Hemerythrin from Comamonadaceae: a minibinder on a charged helical surface

Some protein surfaces offer a binder neither a deep greasy pocket nor a purely charged face, but a mixture of both. This site is one of them. It is built from helices, and its exposed side chains include arginines and lysines, glutamates, and a few hydrophobic residues between them. A binder must bury enough nonpolar surface to hold on while giving the charged groups suitable partners. The target is a hemerythrin, a member of a family of helical proteins that carry a pair of iron atoms, and the sequence used may be one domain of it. The binder is a minibinder of 79 residues.

Target sequence: MSIEWNESYKIGQAEIDQQHQHLFALTRALLEETDETRMRSLIMLLYKHTREHFELEEHLMRQLNFPDLHAHVHDHSHLLGKLNAISKEMGQGVFNKPALEQLMGDWTLRHILQDDAALAAFMR

Starting binder sequence: QSLTSLTVDEFVAAFERGDDSLLDEIDRLYAKGSEEDREFLAFFKNRYTELAPVIRATGDEDARENMRSLIELFVIFFQ

Folding the sequences together gives this model.
């Protein structure tokens, strides 16, 4: 069971699509990793790139006066909260793989294909 | 109590007193860090230096929450 990028996940905004692809690549690398030092490095980078991605989206939404900004920010905070929890457990020596799979599978894909697609449609 | 063993609450309290010595610790860790450590520490320092003046000038509560989250990550990854 791997988290696989699919071209059908593209929403039509090149920079956002590239960032989504990168987040999938980091998540997959982390799920496949067995070395604890590499796992720490990968989750640090996953967090950093996730934060930067959400900051870009929120910046764009503010510039555009996007009407669903607050709902989008709420989803971003929720997703970051889940990633924080996984990071804390890893710092305690426990990698919660099922939680990371769930975060990237159901919740992040729904966010991408519903919420980010709405942003991309608004930008057209 | 060692600076490198402070809790999140202790780091936040130091920041609220105007103590930015965490930036000196970040610079030390950056100098000897792996490429991945340096990438994250540069990200951390950038966000810290953006948030600190906003918090201190305005008391912006969202900025405070962001600063606390940033400090939590530092403790998780470098303690």
């Amino acid at each position: 069971m791997s988290i696989e990028w699919n071209e059908s996940y593209k929403i039509g905004q090149a920079e956002i699509d590239q960032q989504h692809q990168h987040l999938f690549a980091l998540t997959r690398a982390l799920l496949e990793e067995t070395d604890e030092t590499r796992m720490r490095s990968l989750i640090m980078l996953l967090y950093k790139h996730t934060r930067e991605h959400f900051e870009l989206e929120e910046h764009l939404m503010r510039q555009l006066n996007f009407p669903d900004l607050h709902a989008h920010v709420h989803d971003h905070s929720h997703l970051l909260g889940k990633l924080n929890a996984i990071s804390k457990e890893m710092g305690q020596g426990v990698f919660n793989k099922p939680a990371l799979e769930q975060l990237m599978g159901d919740w992040t894909l729904r966010h991408i294909l519903q919420d980010d697609a709405a942003l991309a449609a608004f930008m057209r | 109590q060692s600076l490198t063993s402070l809790t999140v609450d202790e780091f936040v309290a130091a920041f609220e007193r105007g103590d930015d010595s965490l930036l000196d610790e970040i610079d030390r860790l950056y100098a000897k860090g792996s490429e991945e450590d340096r990438e994250f520490l540069a990200f951390f320092k950038n966000r810290y230096t953006e948030l600190a003046p906003v918090i201190r000038a305005t008391g912006d509560e969202d900025a405070r929450e962001n600063m606390r989250s940033l400090i939590e990550l530092f403790v998780i990854f470098f303690q």

The structures were modelled, and every verdict on binding was computed from those models; nothing here was measured.

On the target, the positive charges are R38, R40, K48, R51 and K88, the acids include E52, E55 and E58, and the nonpolar residues include I43, M44 and L45. The starting binder met them with two helices. On helix 3, E36 paired with the target's R38, D37 with R40, E39 with K48 and R47 with E55, while F40 lay against M44 and F43 against K48, R51 and E52. On helix 4, L73 touched the target's Y47, I76 touched S87 and K88, F77 covered I43, M44 and S87, and F78 met M44.

1. The first design carried one substitution on binder helix 3, E36D. It ranked better than the starting design and became the current lead. E36 had formed a salt bridge with the target's R38 and packed against S41 and L45. D36 kept the packing, but the salt bridge was absent from the model. Aspartate is the shorter acid and keeps the negative charge, yet the contacts alone do not explain the gain.

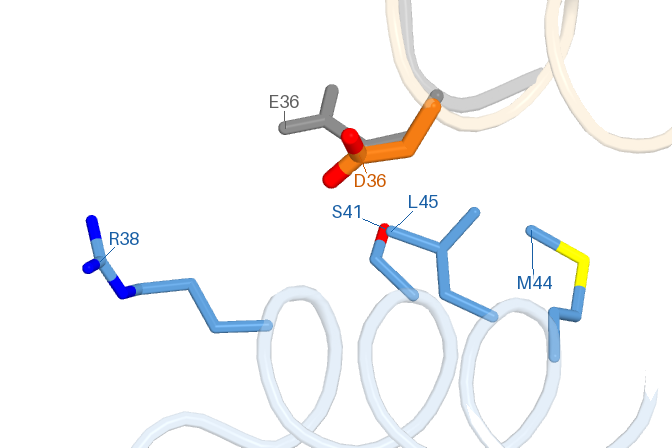
E36D, with the old side chain in gray, the new one in orange and the target's R38, S41, M44 and L45 in blue. These views use one predicted model apiece and draw its polar contacts as dashes; the discussion ignores those that don't recur across predictions.

2. The next design combined two helix 3 substitutions, D36Y and F43Y. It ranked far worse, so the current lead stayed in place. In the lead, D36 lay against the target's S41 and L45, and F43 against K48, R51 and E52. Neither tyrosine could be placed with confidence, so no new contacts can be described. D36Y removed a negative charge and F43Y added a hydroxyl, but the two effects cannot be separated.

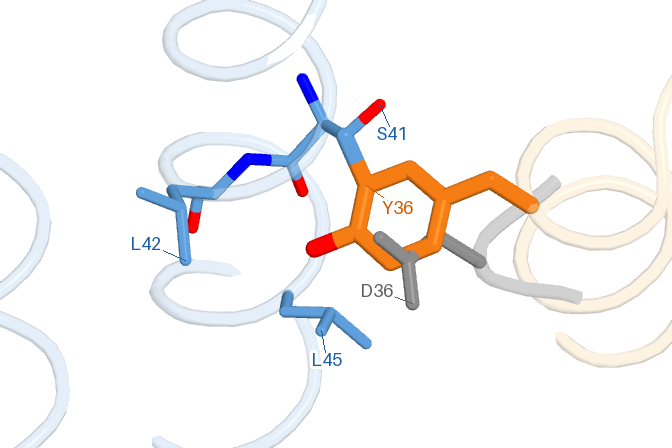
D36Y, shown with the target's S41, L42 and L45.

3. This design paired F40Y on helix 3 with F78R on helix 4. The pair was predicted to weaken binding by a large margin, and neither change was kept. Both phenylalanines had packed against the target's M44, a nonpolar side chain. The replacements brought a hydroxyl and a positive charge to that area, which probably suits it poorly. The model gave no reliable position for either one, and the blame cannot be divided between them.

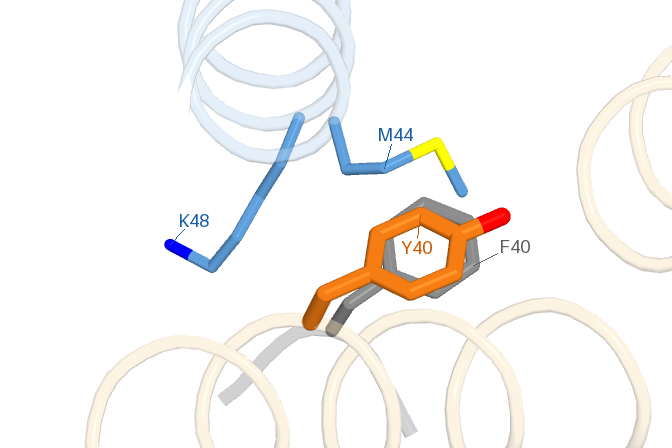
F40Y, shown with the target's M44 and K48.

4. A single substitution followed at the same helix 3 position, F40I. It was computed to be strongly unfavorable, and the lead kept F40. Isoleucine is also hydrophobic, so loss of greasiness is not the likely cause. What it lacks is the aromatic ring that F40 had set against the target's M44, and that loss may matter here. The new side chain had no dependable placement in the model.

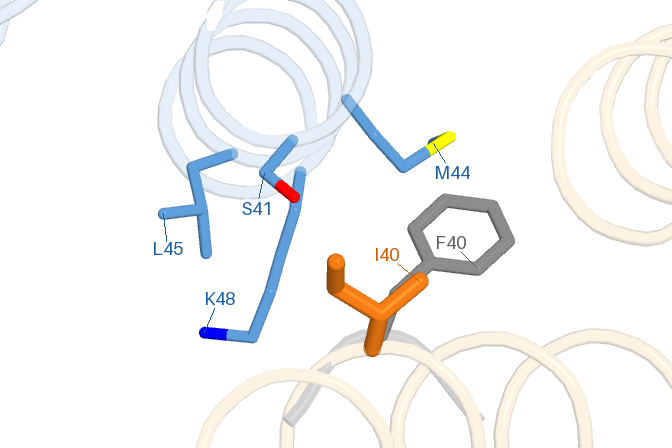
F40I, shown with the target's S41, M44, L45 and K48.

5. Two helix 3 substitutions came together here, D36E and F43W. The design ranked worse than the current lead, which was unchanged. E36 regained the salt bridge with the target's R38 and still packed on S41 and L45. W43 kept the contacts of F43 with K48, R51 and E52 and added a hydrogen bond to E52. By contacts the design looked richer, so they do not explain its lower rank, and the pair does not show which change cost more.

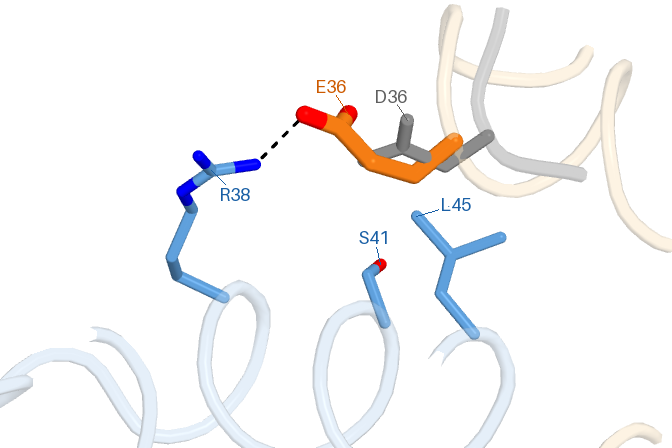
D36E, shown with the target's R38, S41 and L45.

6. On helix 4, this design carried N66I. It ranked better and became the current lead, so I66 was carried forward with D36. N66 had made only slight contact with the target's R51, whereas I66 packed against it. An arginine side chain has a long nonpolar stretch below its charged end, and a hydrophobic partner may make better use of it than a small polar one.

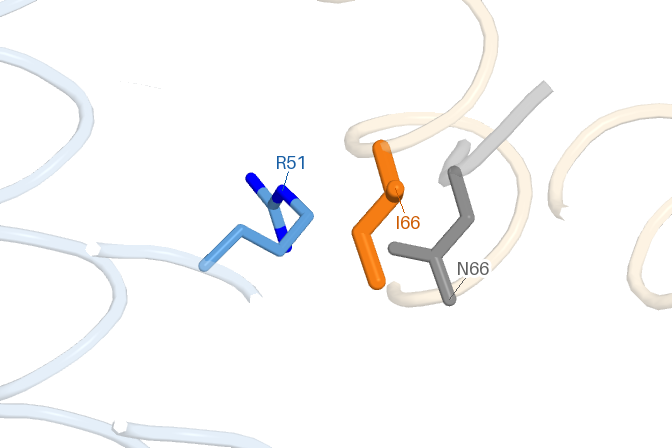
N66I, shown with the target's R51.

7. The substitution in this design was F43K, on helix 3. It was predicted to weaken binding greatly and was not adopted. F43 had rested against the target's K48, R51 and E52. A lysine there swaps an aromatic ring for a positive charge close to two target residues that are already positive, so repulsion is a reasonable suspicion. The model did not give K43 a trustworthy position.

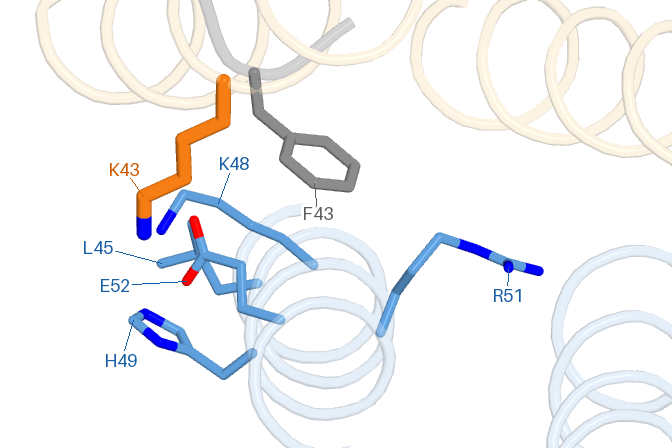
F43K, the variant laid onto the earlier design's pose, shown with the target's L45, K48, H49, R51 and E52.

8. This design joined F40W on helix 3 to I66A on helix 4. It ranked far worse, leaving the lead as it was. W40 still packed on the target's M44 and gained a hydrogen bond to that residue's backbone. A66, by contrast, no longer held a steady contact with R51, and the salt bridge between D36 and R38 disappeared from the model. The smaller alanine side chain may have contributed, but the tryptophan was never separated from it.

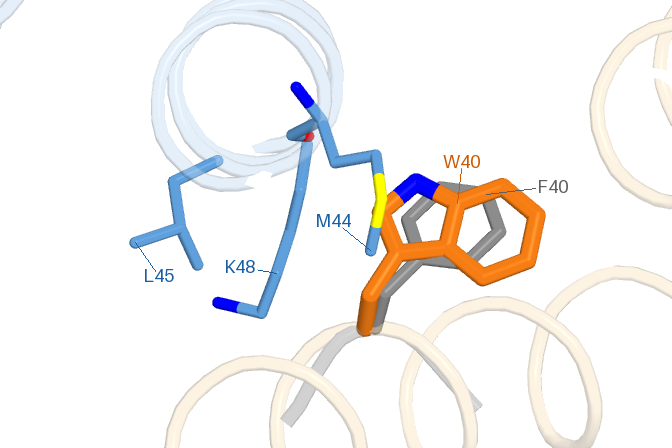
F40W, shown with the target's M44, L45 and K48.

9. Here the substitution was R47I, on helix 3. It was computed to be highly unfavorable, and R47 remained in the lead. R47 had packed against the target's E55 and formed a salt bridge with it. Isoleucine has no charge or polar group to offer that glutamate, which is the likely reason for the drop. Its position was not modelled with confidence.

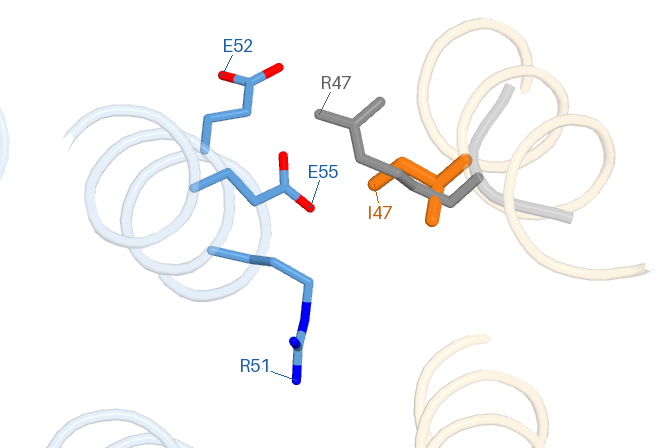
R47I, the variant laid onto the earlier design's pose, shown with the target's R51, E52 and E55.

10. The helix 3 substitution F43L came next. The design ranked far worse, and the lead kept its phenylalanine. F43 had covered parts of the target's K48, R51 and E52. Leucine is hydrophobic as well, but it has no aromatic ring, and that difference may have been costly beside these charged residues. No firm placement emerged for L43.

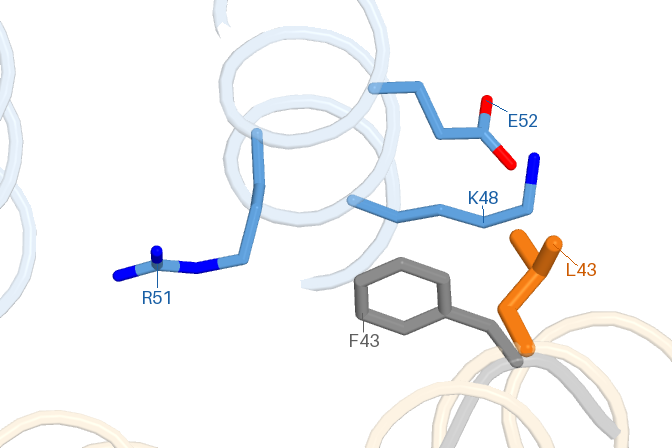
F43L, the variant laid onto the earlier design's pose, shown with the target's K48, R51 and E52.

11. On helix 4, this design carried F78Q. It was predicted to bind much more weakly than the lead and was set aside. F78 had packed on the target's M44, and Q78 made no lasting contact. Other binder residues shifted: L73 and I76 now reached M44 and D37 formed a hydrogen bond to S41, but F77 lost its packing on R40 and I43. A polar amide is probably a poor match for methionine.

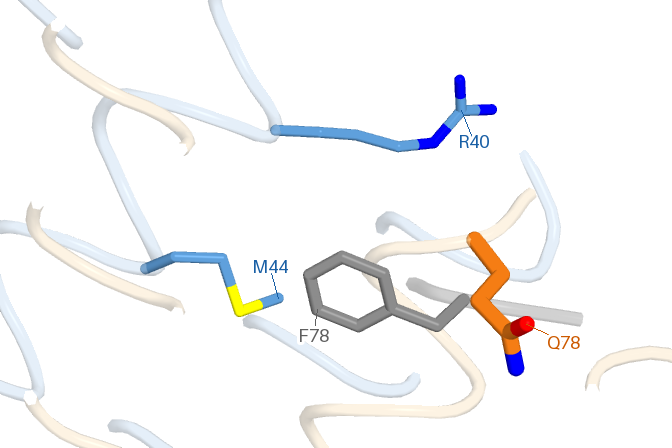
F78Q, shown with the target's R40 and M44.

12. The same helix 4 position was changed in F78E. This design ranked worse than the lead, though the drop was smaller than with glutamine. E78 had no steady contact with the target, so the packing on M44 was lost. As before, F77 gave up R40 and I43, while L73 gained M44. A charged side chain, like a polar one, seems ill suited to this nonpolar neighbor.

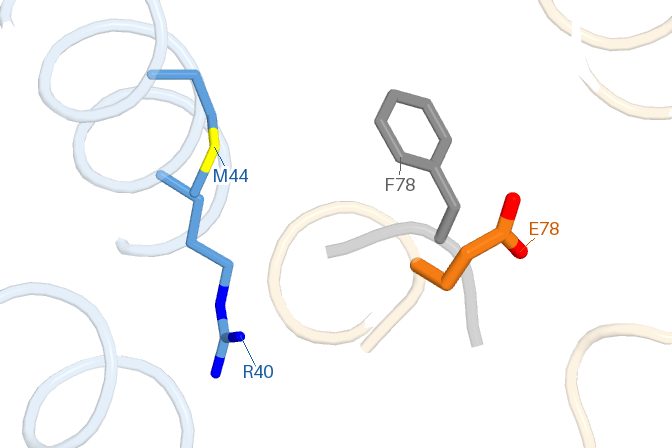
F78E, shown with the target's R40 and M44.

13. One helix 4 substitution defined this design, F77Y. It was computed to be strongly unfavorable, and F77 stayed in the lead. F77 had packed on the target's R40, I43, M44 and S87, and its backbone had hydrogen-bonded to R40. Tyrosine differs only by a hydroxyl, so the added polarity may have been unwelcome in a largely nonpolar contact. The model did not support a definite pose for Y77.

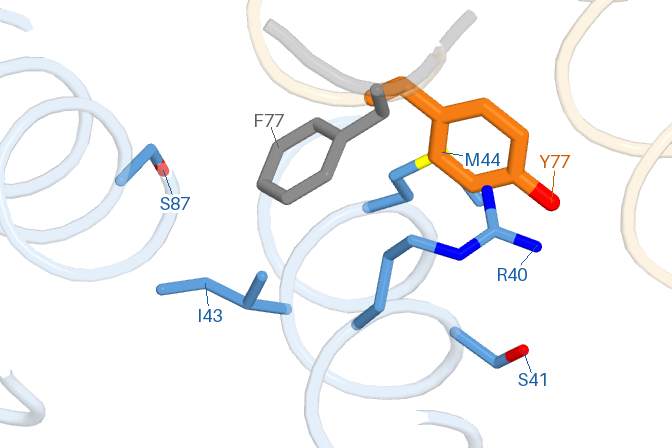
F77Y, the variant laid onto the earlier design's pose, shown with the target's R40, S41, I43, M44 and S87.

14. This design put D37Y on helix 3 together with F77Y on helix 4. It ranked worse than the lead, although not as far below it as F77Y alone. D37 had formed a salt bridge with the target's R40; Y37 packed on S41 and M44 instead. Y77 kept the packing of F77 and hydrogen-bonded to the backbone of S87. The lost charge pairing may have hurt, but D37Y was not tested alone.

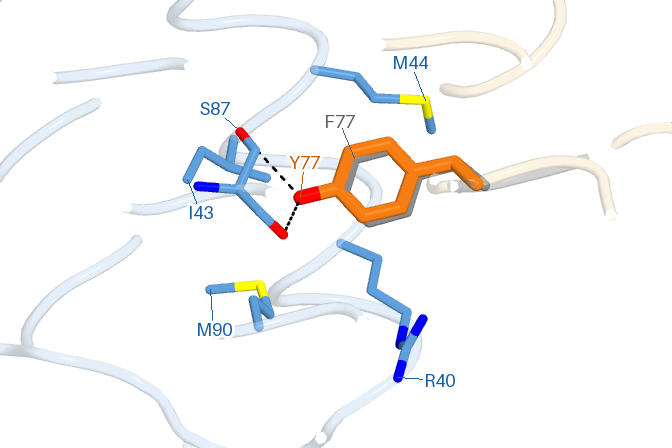
F77Y, shown with the target's R40, I43, M44, S87 and M90.

15. Helix 3 position 43 was changed by itself in this design, as F43W. It ranked far worse, and phenylalanine was retained. W43 packed on the same target residues as F43, namely K48, R51 and E52, and added a hydrogen bond to E52. The listed contacts therefore give no reason for the loss. Tryptophan's greater bulk is one possible cause, but the model does not show it directly.

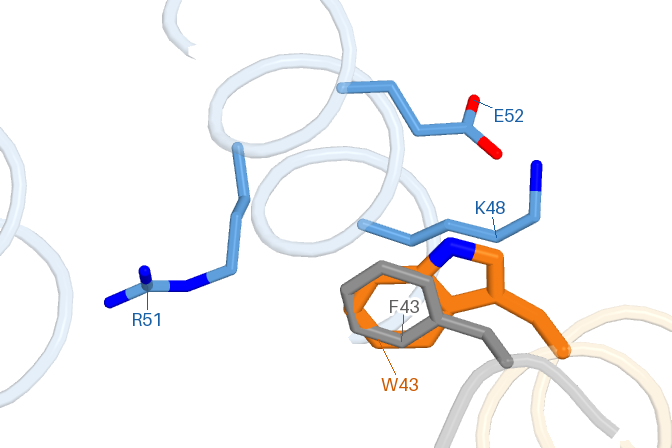
F43W, shown with the target's K48, R51 and E52.

16. Two helix 4 substitutions were made together, D62R and E72Q. The design was predicted to strengthen binding and became the current lead, with both changes carried forward. D62 had made no steady contact; R62 formed a salt bridge with the target's E58 and packed on V73, despite lying near the like-charged R51. E72 had paired with K88, and Q72 only grazed N84 and K88. The new charge pairing may have helped, but the shares of the two substitutions are unknown.

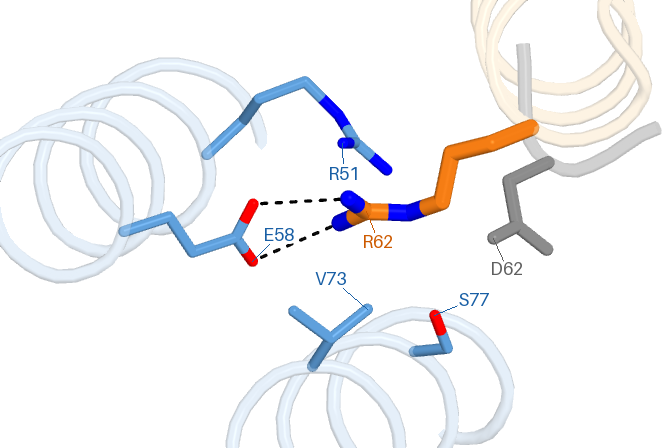
D62R, shown with the target's R51, E58, V73 and S77.

17. This design altered a loop residue of the binder, L6M. It ranked about level with the lead, and the substitution was not carried forward. Neither L6 nor M6 held a steady contact with the target, which fits the lack of effect. The model did regain the salt bridge between D36 and the target's R38, without any clear change in rank.

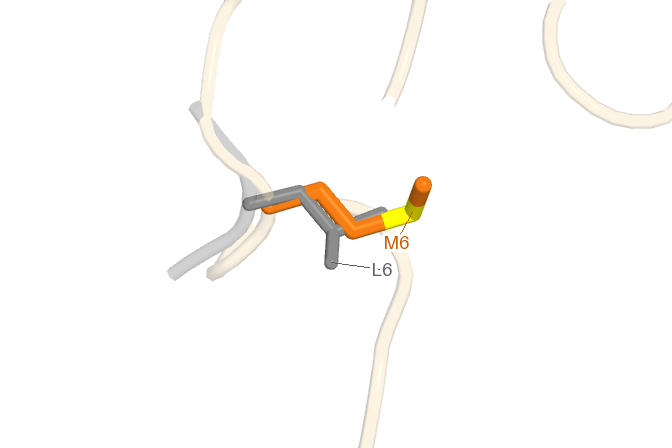
L6M, with no target residue close enough to be drawn.

18. On helix 4, L73V was combined with F77W. The design ranked better and became the current lead, keeping both substitutions. V73 still packed on the target's Y47. W77 packed on R40, I43, M44 and M90, as F77 had, and also reached S87 and G91, while its backbone hydrogen-bonded to R40. The larger aromatic surface may account for some of the gain, but the valine was not tested separately.

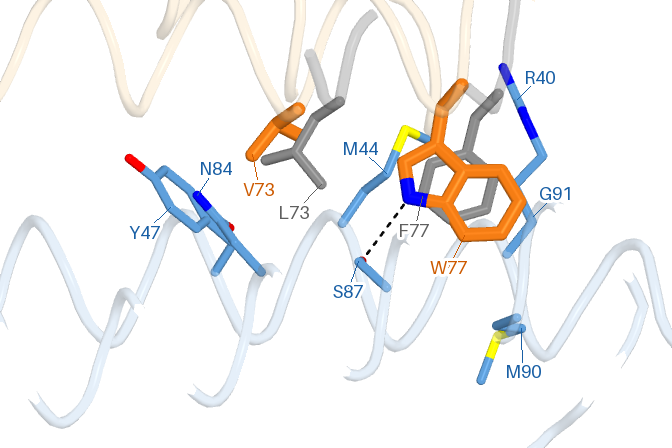
F77W and L73V, shown with the target's R40, M44, Y47, N84, S87, M90 and G91.

19. The substitution in this design was R47H, on helix 3. It was computed to be neither clearly favorable nor unfavorable, and the lead kept R47. Arginine had packed on the target's E55 and formed a salt bridge with it. H47 kept the packing and made a hydrogen bond to E55. Retaining a polar partner for the glutamate may be why little changed.

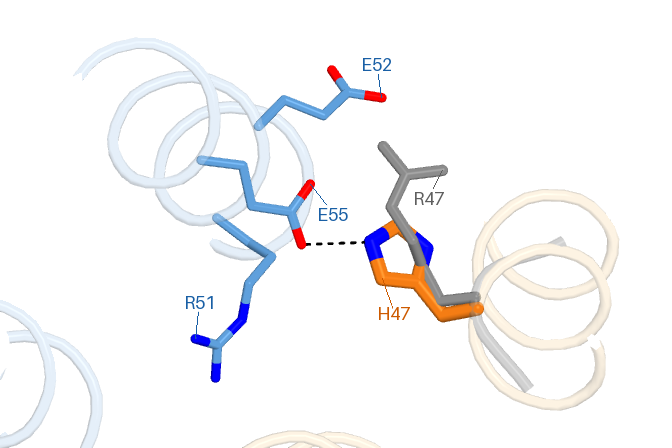
R47H, shown with the target's R51, E52 and E55.

The best design overall was the one that added L73V and F77W. Relative to the start, it carried E36D, N66I, D62R, E72Q, L73V and F77W, and it ranked far better in the computed comparison.

Final binder sequence: QSLTSLTVDEFVAAFERGDDSLLDEIDRLYAKGSEDDREFLAFFKNRYTELAPVIRATGDERAREIMRSLIQVFVIWFQ

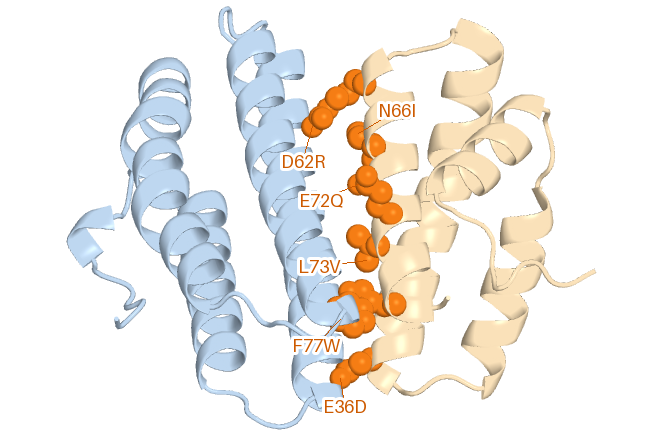
The whole final complex, with the target in pale blue, the binder in pale orange and the side chains that differ from the start as orange spheres.

What this target wants, as far as the predictions show, is an aromatic core framed by matched charges. At binder positions 40, 43 and 78 they favor phenylalanine. F40 and F78 meet the target's M44, and F43 meets Y47, K48, R51 and E52. Isoleucine at 40, leucine, lysine or tryptophan at 43, and glutamine or glutamate at 78 each ranked lower when tested alone. Position 77 also favors an aromatic side chain without a hydroxyl: tyrosine alone did badly, while tryptophan was part of a better design, though it arrived with L73V.

Around that core, charge matters. Position 47 needs a polar group that can engage the target's E55; arginine and histidine ranked alike, and isoleucine fell far behind. D37 and E39 face the target's R40 and K48 with opposite charge, although E39 was never varied and D37 only in company. At position 36, aspartate was favored over glutamate in the one direct comparison. Its salt bridge with R38 came and went among the models without tracking rank, so that contact alone is a poor guide.

On helix 4, isoleucine was favored over asparagine at position 66, where it packs on the target's R51. Arginine at 62, facing E58, and glutamine at 72 were favored as a pair, so neither can be credited alone.

The predictions advise against a lysine at 43, near the target's K48 and R51, against polar or charged side chains at 78, and against replacing the rings at 40 and 43 with aliphatic groups. They also advise against judging a substitution by its contacts alone: tryptophan at 43 kept every packing contact, gained a hydrogen bond and still ranked far worse.